Interviewer: The target is a ribonuclease P protein component from Pseudomonadota: MVISKKIYHSSYSSIFFDDDSPDLKLKIVVKKKDYSLAVQRNKIKRWIREIFNKNLLNNGYVVVVRSGFLETGFKNISSDFQTALDNFVKGR

The starting design is a 68-residue minibinder: SSYSDMLELGEELLDVLEDYGGEYEGLYRIAQELIQEIKNTSDPERRRILAAKLRAIIYEMLDIISED

Predicted structure:
């Protein structure tokens, strides 16, 4: 029984998928010690939601965010996430 | 092993939960002990039972700490 699978890992983020949870909406986990300002965390959520919405993905995914996320920048993160999501979705 | 990704997710969530204070210390200890026991048990049936429990606890942690 494989409940969660890691589909992406870098210094600034990891993405997990649980295919046995059709009702689990996209979850975004941000450590408050890394991003103490709500405006920072809201910006992180907007970037991640945009990437996932573009791919018509939501249910089953958990995104863990660490320090370095905002500093990496939307364009670079979008590219990194897109590669991982493409490989995972197509390889299913 | 076959549960390594779930254990890693559990450990990531525990690191975040730690900042939420003593209200969740009980849940933190239960999850931490469960992760350790899964890593150390050699009995596949026992490990499967423990993994199902950890999955439920992961969802509980996500409900607390997620900013969905």
């Amino acid at each position: 029984m494989v409940i969660s699978k890691k589909i992406y890992h870098s210094s600034y983020s990891s993405i997990f998928f649980d295919d046995d949870s059709p009702d689990l909406k996209l979850k975004i986990v941000v450590k408050k010690k890394d991003y103490s300002l709500a405006v920072q965390r809201n910006k992180i959520k907007r970037w991640i939601r945009e990437i996932f919405n573009k791919n018509l993905l939501n249910n089953g995914y958990v995104v863990v965010v660490r320090s370095g996320f905002l500093e990496t920048g939307f364009k670079n993160i979008s590219s990194d996430f897109q590669t991982a999501l493409d490989n995972f979705v197509k390889g299913r | 092993s076959s549960y390594s990704d779930m254990l890693e997710l559990g450990e990531e969530l525990l690191d975040v939960l730690e900042d939420y204070g003593g209200e969740y210390e009980g849940l933190y200890r239960i999850a931490q002990e469960l992760i350790q026991e899964i890593k150390n048990t050699s009995d596949p049936e026992r490990r499967r039972i423990l993994a199902a429990k950890l999955r439920a606890i992961i969802y509980e942690m996500l409900d607390i700490i997620s900013e969905d």

Where do they meet?

Designer: Mostly on the target's strands and loops. Binder helix 1 runs past target K6, F16 and V29 toward K31 and K33, while helix 3 reaches target D18, D20, S21, L24 and K27. Every structure and binding verdict here is computed, not measured. We compare each mutant with the template, the best design so far.

Interviewer: If we make Y59L and S66T, do we lose affinity?

Designer: No, we are predicted to gain it, and this becomes the template. In helix 3, leucine keeps the tyrosine's contact with target L24 but gives up hydrogen bonds to D18 and S21, so those seem dispensable. Threonine rests against target K27, as serine does. Neither substitution can be credited alone.

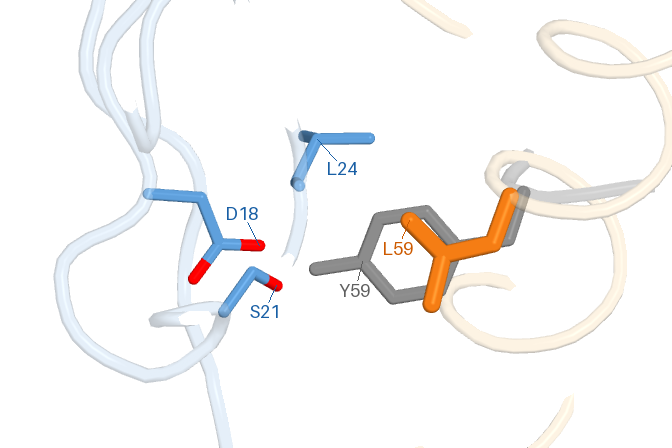
Y59L beside target D18, S21 and L24, with the old side chain gray, the new one orange and target residues blue. Here and below, any dashes link polar atoms that lie close in one sampled model; the text follows the consensus of the predictions, so the two can differ.

Interviewer: Can you tell me whether V16A with D19E improves or worsens binding?

Designer: It improves predicted binding, and both carry forward. In helix 1, alanine retains valine's contact with target K31. Binder D19 only grazes target K33, whereas glutamate lies against K31 and K32 and hydrogen-bonds to the backbone of K32 and K33. Its extra methylene plausibly supplies the reach.

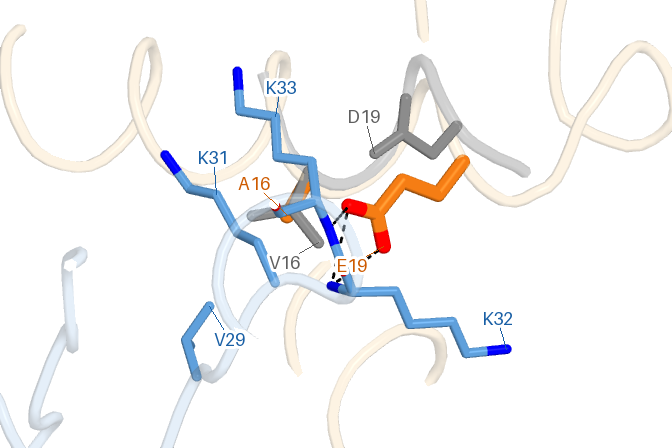
V16A and D19E with target V29, K31, K32 and K33.

Interviewer: Can D15G with I65E be regarded as beneficial for engaging the target?

Designer: No, it is predicted to be detrimental, so the template stays. Glycine removes binder D15's salt bridges to target K31 and K33, and may loosen helix 1. Binder I65 just brushes target V29, and glutamate finds no lasting partner.

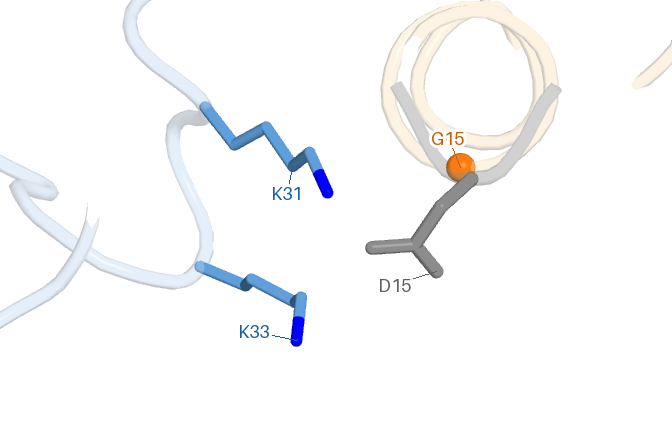
D15G with target K31 and K33.

Interviewer: Do E12Y and L59Q cost us affinity?

Designer: No, predicted affinity is about level, and we keep the template. Binder E12 forms salt bridges with target K31 and R66. Tyrosine trades them for broader packing and hydrogen bonds to the backbone of target V29 and V65. Glutamine swaps leucine's contact with target L24 for a hydrogen bond to S21. Gains and losses may cancel.

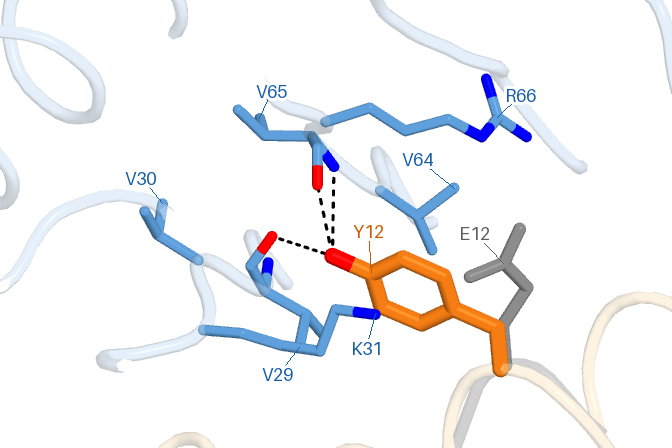
E12Y with target V29, K31, V64, V65 and R66.

Interviewer: Does A51P with L62N improve or worsen binding?

Designer: It greatly worsens predicted binding. Binder L62 touches target K27 and V62, but polar asparagine keeps only K27. Proline gains a contact with target M1 that alanine lacks, yet could distort helix 3. Either might be responsible.

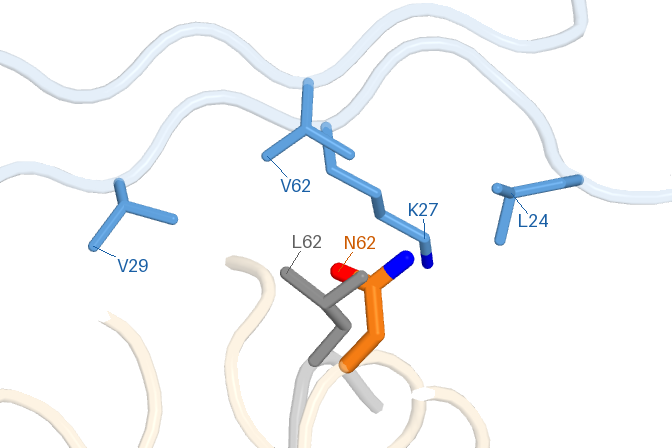
L62N with target L24, K27, V29 and V62.

Interviewer: Is E8Y with R55H beneficial?

Designer: No, it is inconsequential in the model, and neither is adopted. Tyrosine gives up binder E8's salt bridge to target K6 and lies against H9 and F16. Histidine replaces arginine's salt bridge to target D18 with a hydrogen bond, loses the bond to D20's backbone and adds packing on I3.

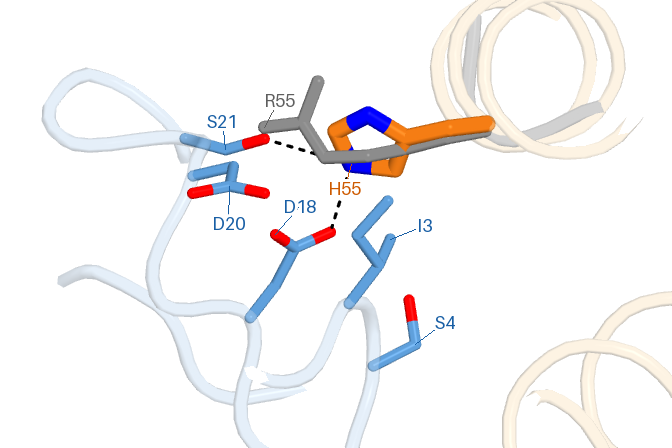
R55H with target I3, D18, D20 and S21.

Interviewer: If we make Y3F and E8Q, do we lose affinity?

Designer: Yes, predicted affinity falls. In the binder's opening loop, phenylalanine touches target I3 as tyrosine does. Glutamine reduces the salt bridge with target K6 to a hydrogen bond and leaves F16, which may explain the drop.

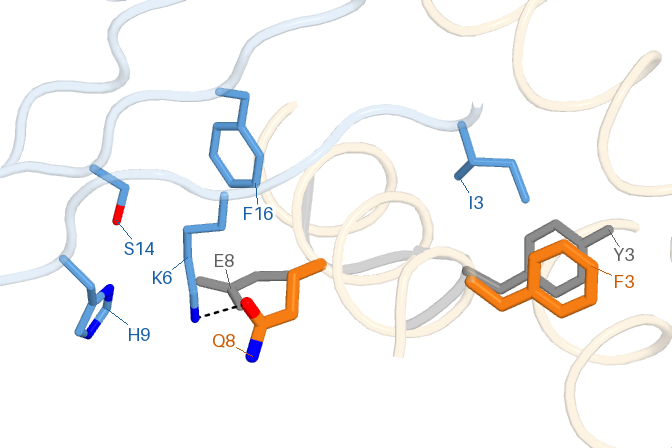
Y3F and E8Q with target I3, K6 and F16.

Interviewer: And does Y3F with E8W improve or worsen binding?

Designer: It worsens it sharply in the prediction. Phenylalanine now loses target I3, and tryptophan exchanges the K6 salt bridge for contact with H9 and F16. Alongside Y3F, tryptophan thus fares worse than glutamine. Tyrosine touches the same two residues in a neutral mutant, so the contacts don't fully explain this.

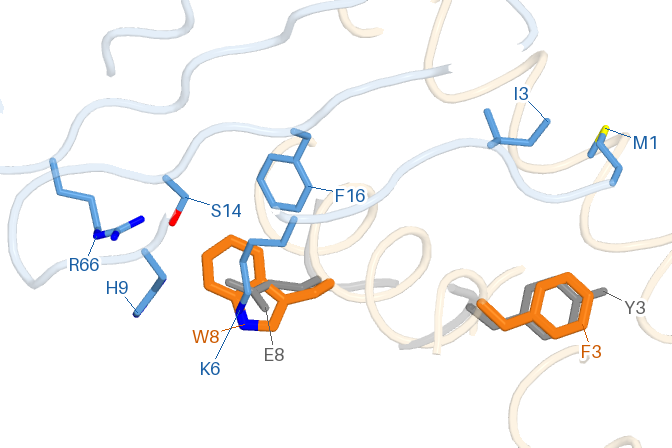
Y3F and E8W with target I3, K6, H9 and F16.

Interviewer: Can A16H with E19Y be regarded as beneficial?

Designer: No, it is modelled as highly detrimental. Histidine adds target V29 to alanine's contact with K31. Tyrosine lies along target K32 and K33 without glutamate's hydrogen bonds to their backbone. I infer that this lysine-rich loop prefers an acidic partner to extra bulk.

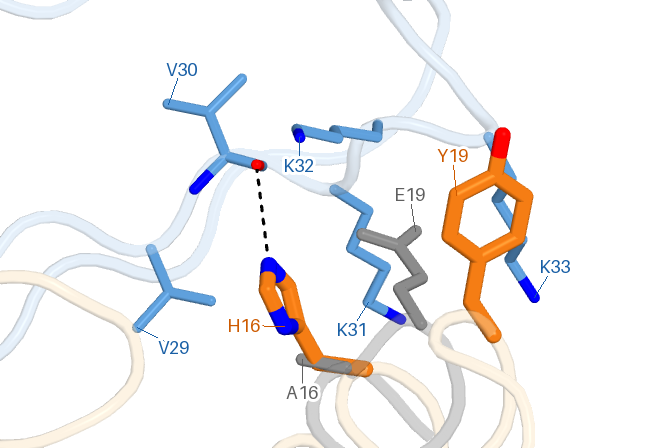
A16H and E19Y with target V29, K31, K32 and K33.

Interviewer: Do we lose affinity with D5L and E8D?

Designer: Yes, computed affinity falls steeply. Leucine stays against target K5 and K6, but its side chain cannot make binder D5's hydrogen bond to the K6 backbone. The shorter aspartate at position 8 keeps the K6 salt bridge while losing the packing on K6 and F16.

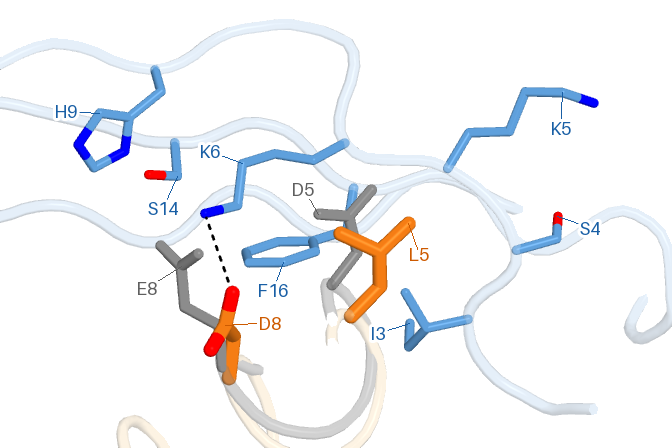
D5L and E8D with target K5, K6 and F16.

Interviewer: Does R55H with A56P improve or worsen binding?

Designer: It improves predicted binding, giving a new template. Histidine again trades arginine's salt bridge for a hydrogen bond to target D18, keeps the one to S21 and touches I3 and D20. Neither alanine nor proline at 56 has a persistent target contact. Since R55H with E8Y is neutral, either E8Y masks a benefit or proline helps indirectly.

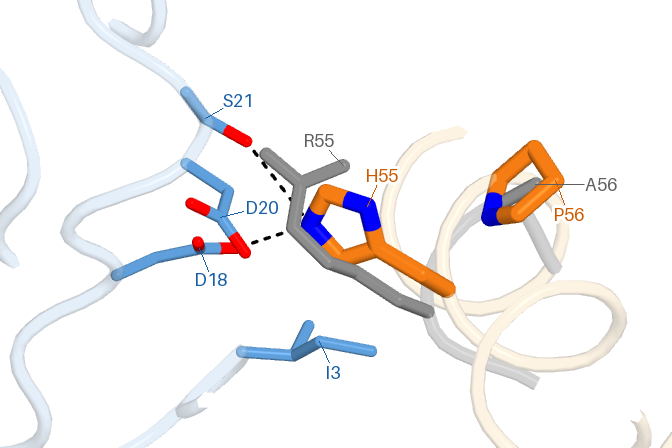
R55H and A56P with target I3, D18, D20 and S21.

Interviewer: Is S2P with M6A beneficial?

Designer: No, it looks inconsequential in the prediction, so the template stands. Binder position 2 makes no stable contact either way. Alanine loses methionine's packing on target I3 and only skims S4, suggesting that packing contributes little.

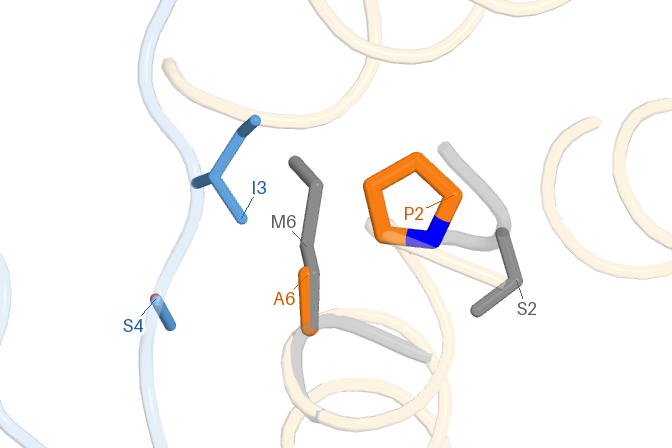
S2P and M6A with target I3 and S4.

Interviewer: If we make M6W and D63Q, do we lose affinity?

Designer: Yes, modelled affinity falls. Tryptophan meets target V2 and S4 instead of I3, and uncharged glutamine loses binder D63's salt bridge to target K27. The cause could be added bulk, lost charge or both.

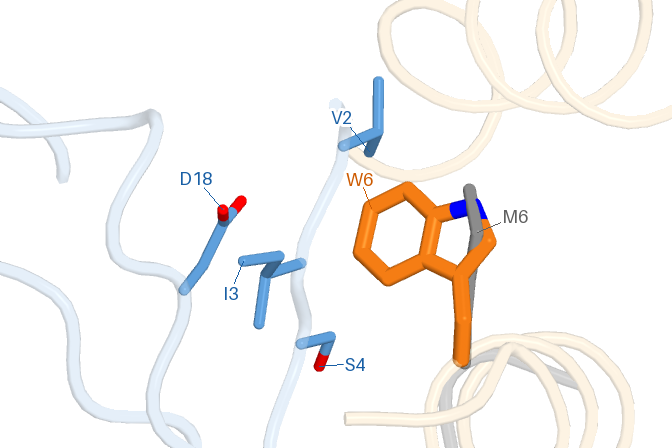
M6W with target V2, I3 and S4.

Interviewer: Does E8G with L9A improve or worsen binding?

Designer: It is predicted to worsen it considerably, and the binder shifts position. Glycine loses glutamate's contacts with target K6 and F16, while alanine offers F16 less surface than leucine. Binder E12 takes up those partners, and binder D5 loses its hold on target K5 and K6. Positions 8 and 9 together probably help seat helix 1.

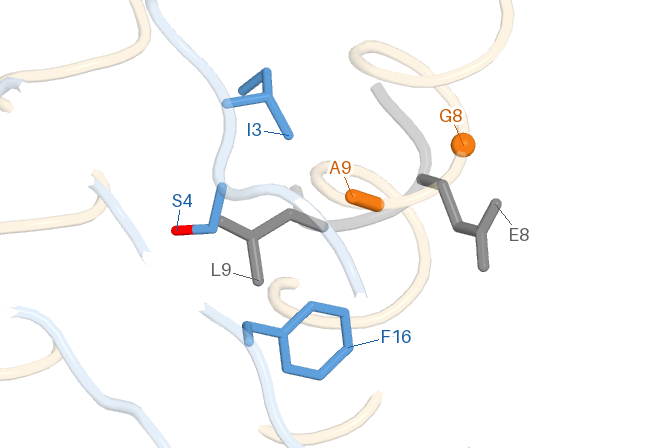
L9A and E8G with target I3, S4 and F16, the old binder laid onto the new pose.

Interviewer: Can A51V with H55Y be regarded as beneficial?

Designer: No, the model finds it detrimental. Position 51 stays marginal, brushing target M1 instead of I3. Tyrosine preserves histidine's hydrogen bonds to target D18 and S21 but loses contact with D20. The smaller ring may fit better, though valine is also a poorer helix former than alanine.

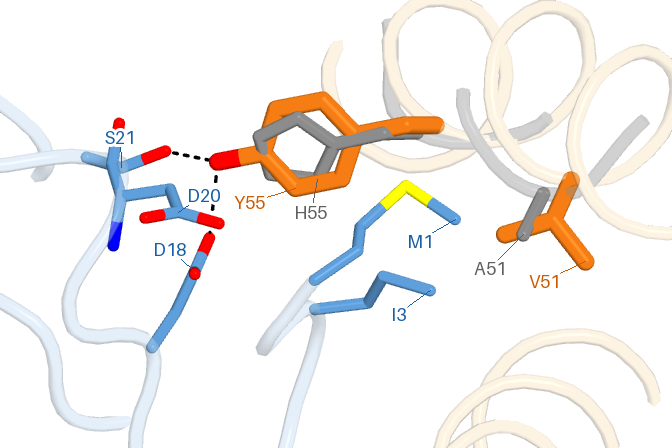
A51V and H55Y with target M1, I3, D18, D20 and S21.

Interviewer: Do M6Q and Y28R cost affinity?

Designer: No, predicted affinity is kept, without displacing the template. Glutamine lies against target I3 much as methionine does. Position 28, in binder helix 2, has no regular target contact with either side chain.

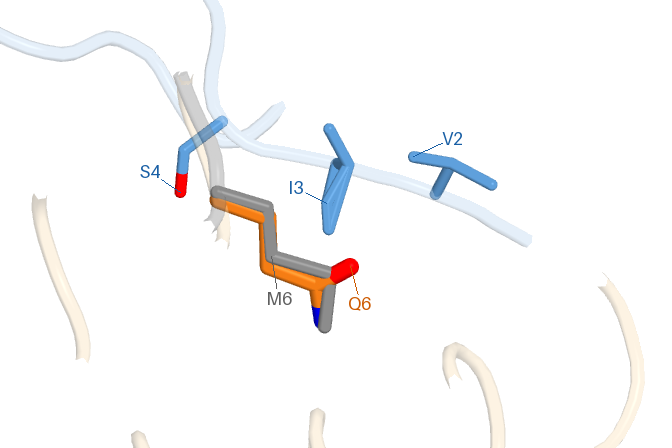
M6Q with target V2, I3 and S4.

Interviewer: Does E12R with L59M improve or worsen binding?

Designer: It worsens predicted binding. Arginine loses glutamate's salt bridges to target K31 and R66 and puts a positive charge beside R66. Methionine keeps leucine's contact with target L24, so repulsion seems the likelier cause.

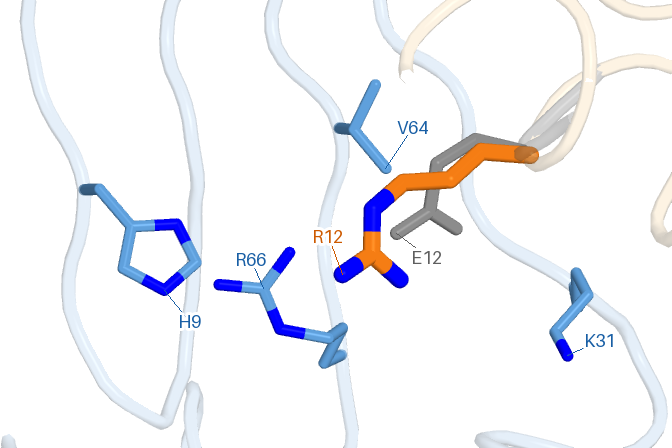
E12R with target K31, V64 and R66.

Interviewer: Is E8D with E12A beneficial?

Designer: No, it is computed to be inconsequential, and the template stays. Here aspartate keeps glutamate's salt bridge to target K6 and its packing on K6 and F16. That casts suspicion on D5L in the earlier pairing, although the templates differ. Alanine at 12 still touches target V64, and the lost salt bridges appear expendable.

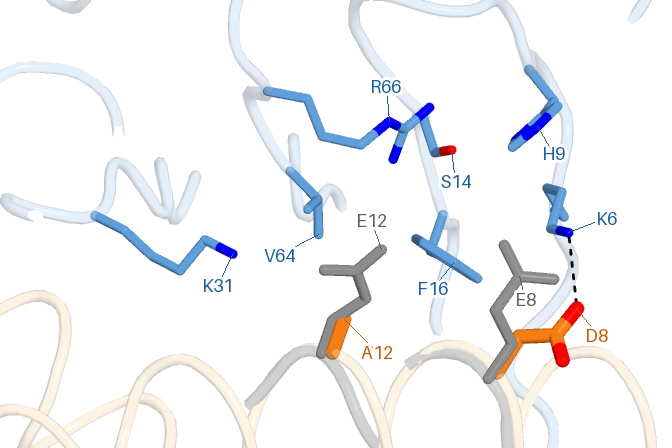
E8D and E12A with target K6, F16, K31, V64 and R66.

Interviewer: If we make A51S and L59H, do we lose affinity?

Designer: Yes, predicted affinity falls. Serine loses alanine's faint contact with target I3. Histidine at 59 keeps target L24 and adds hydrogen bonds to D18 and S21, but binder H55 loses its packing on I3 and D20. The two histidines may compete for that loop.

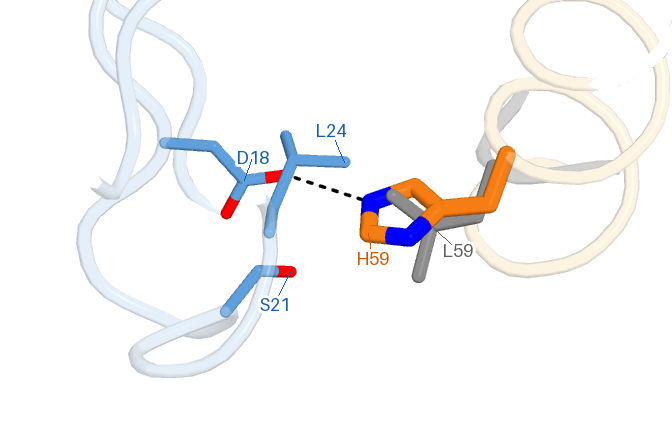
L59H with target D18, S21 and L24.

Interviewer: Which design comes out best overall?

Designer: The one carrying V16A, D19E, R55H, A56P, Y59L and S66T: SSYSDMLELGEELLDALEEYGGEYEGLYRIAQELIQEIKNTSDPERRRILAAKLHPIILEMLDIITED

It is predicted to bind far better than the starting design, and its modelled interface is confident.

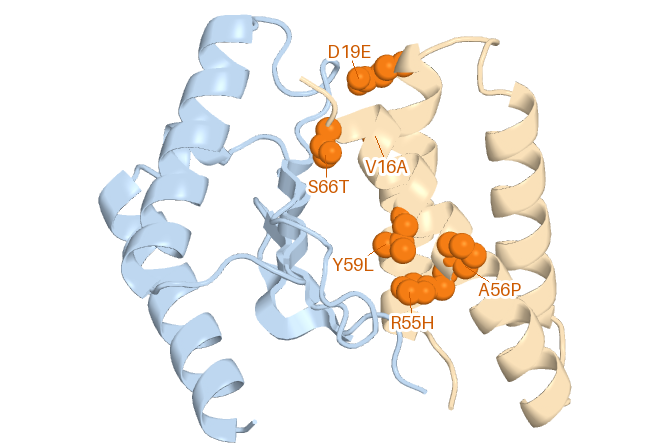
The final complex, with the target pale blue, the binder pale orange and side chains that differ from the start as orange spheres.

Interviewer: What does this target want from a binder?

Designer: Since substitutions come in pairs, single-position preferences are inferences. The predictions favor an acidic face on helix 1: D5 and an acid at 8 by target K6, and D15 and E19 along target K31 to K33, with a small residue at 16. Binder L9 supplies hydrophobic contact with target F16.

On helix 3, they favor histidine at 55 against target D18 to S21, accompanied by P56, leucines at 59 and 62 against target L24 and V62, and D63 and T66 by target K27. Binder position 6 tolerates alanine or glutamine, and 12 tolerates alanine or tyrosine.

They argue against a positive charge at 12, tryptophan at 6 or 8, large rings at 16 and 19 together, trimming 8 and 9 together, and removing the acids at 5, 15 or 63. Extra hydrogen bonds from position 59 bring no evident predicted gain.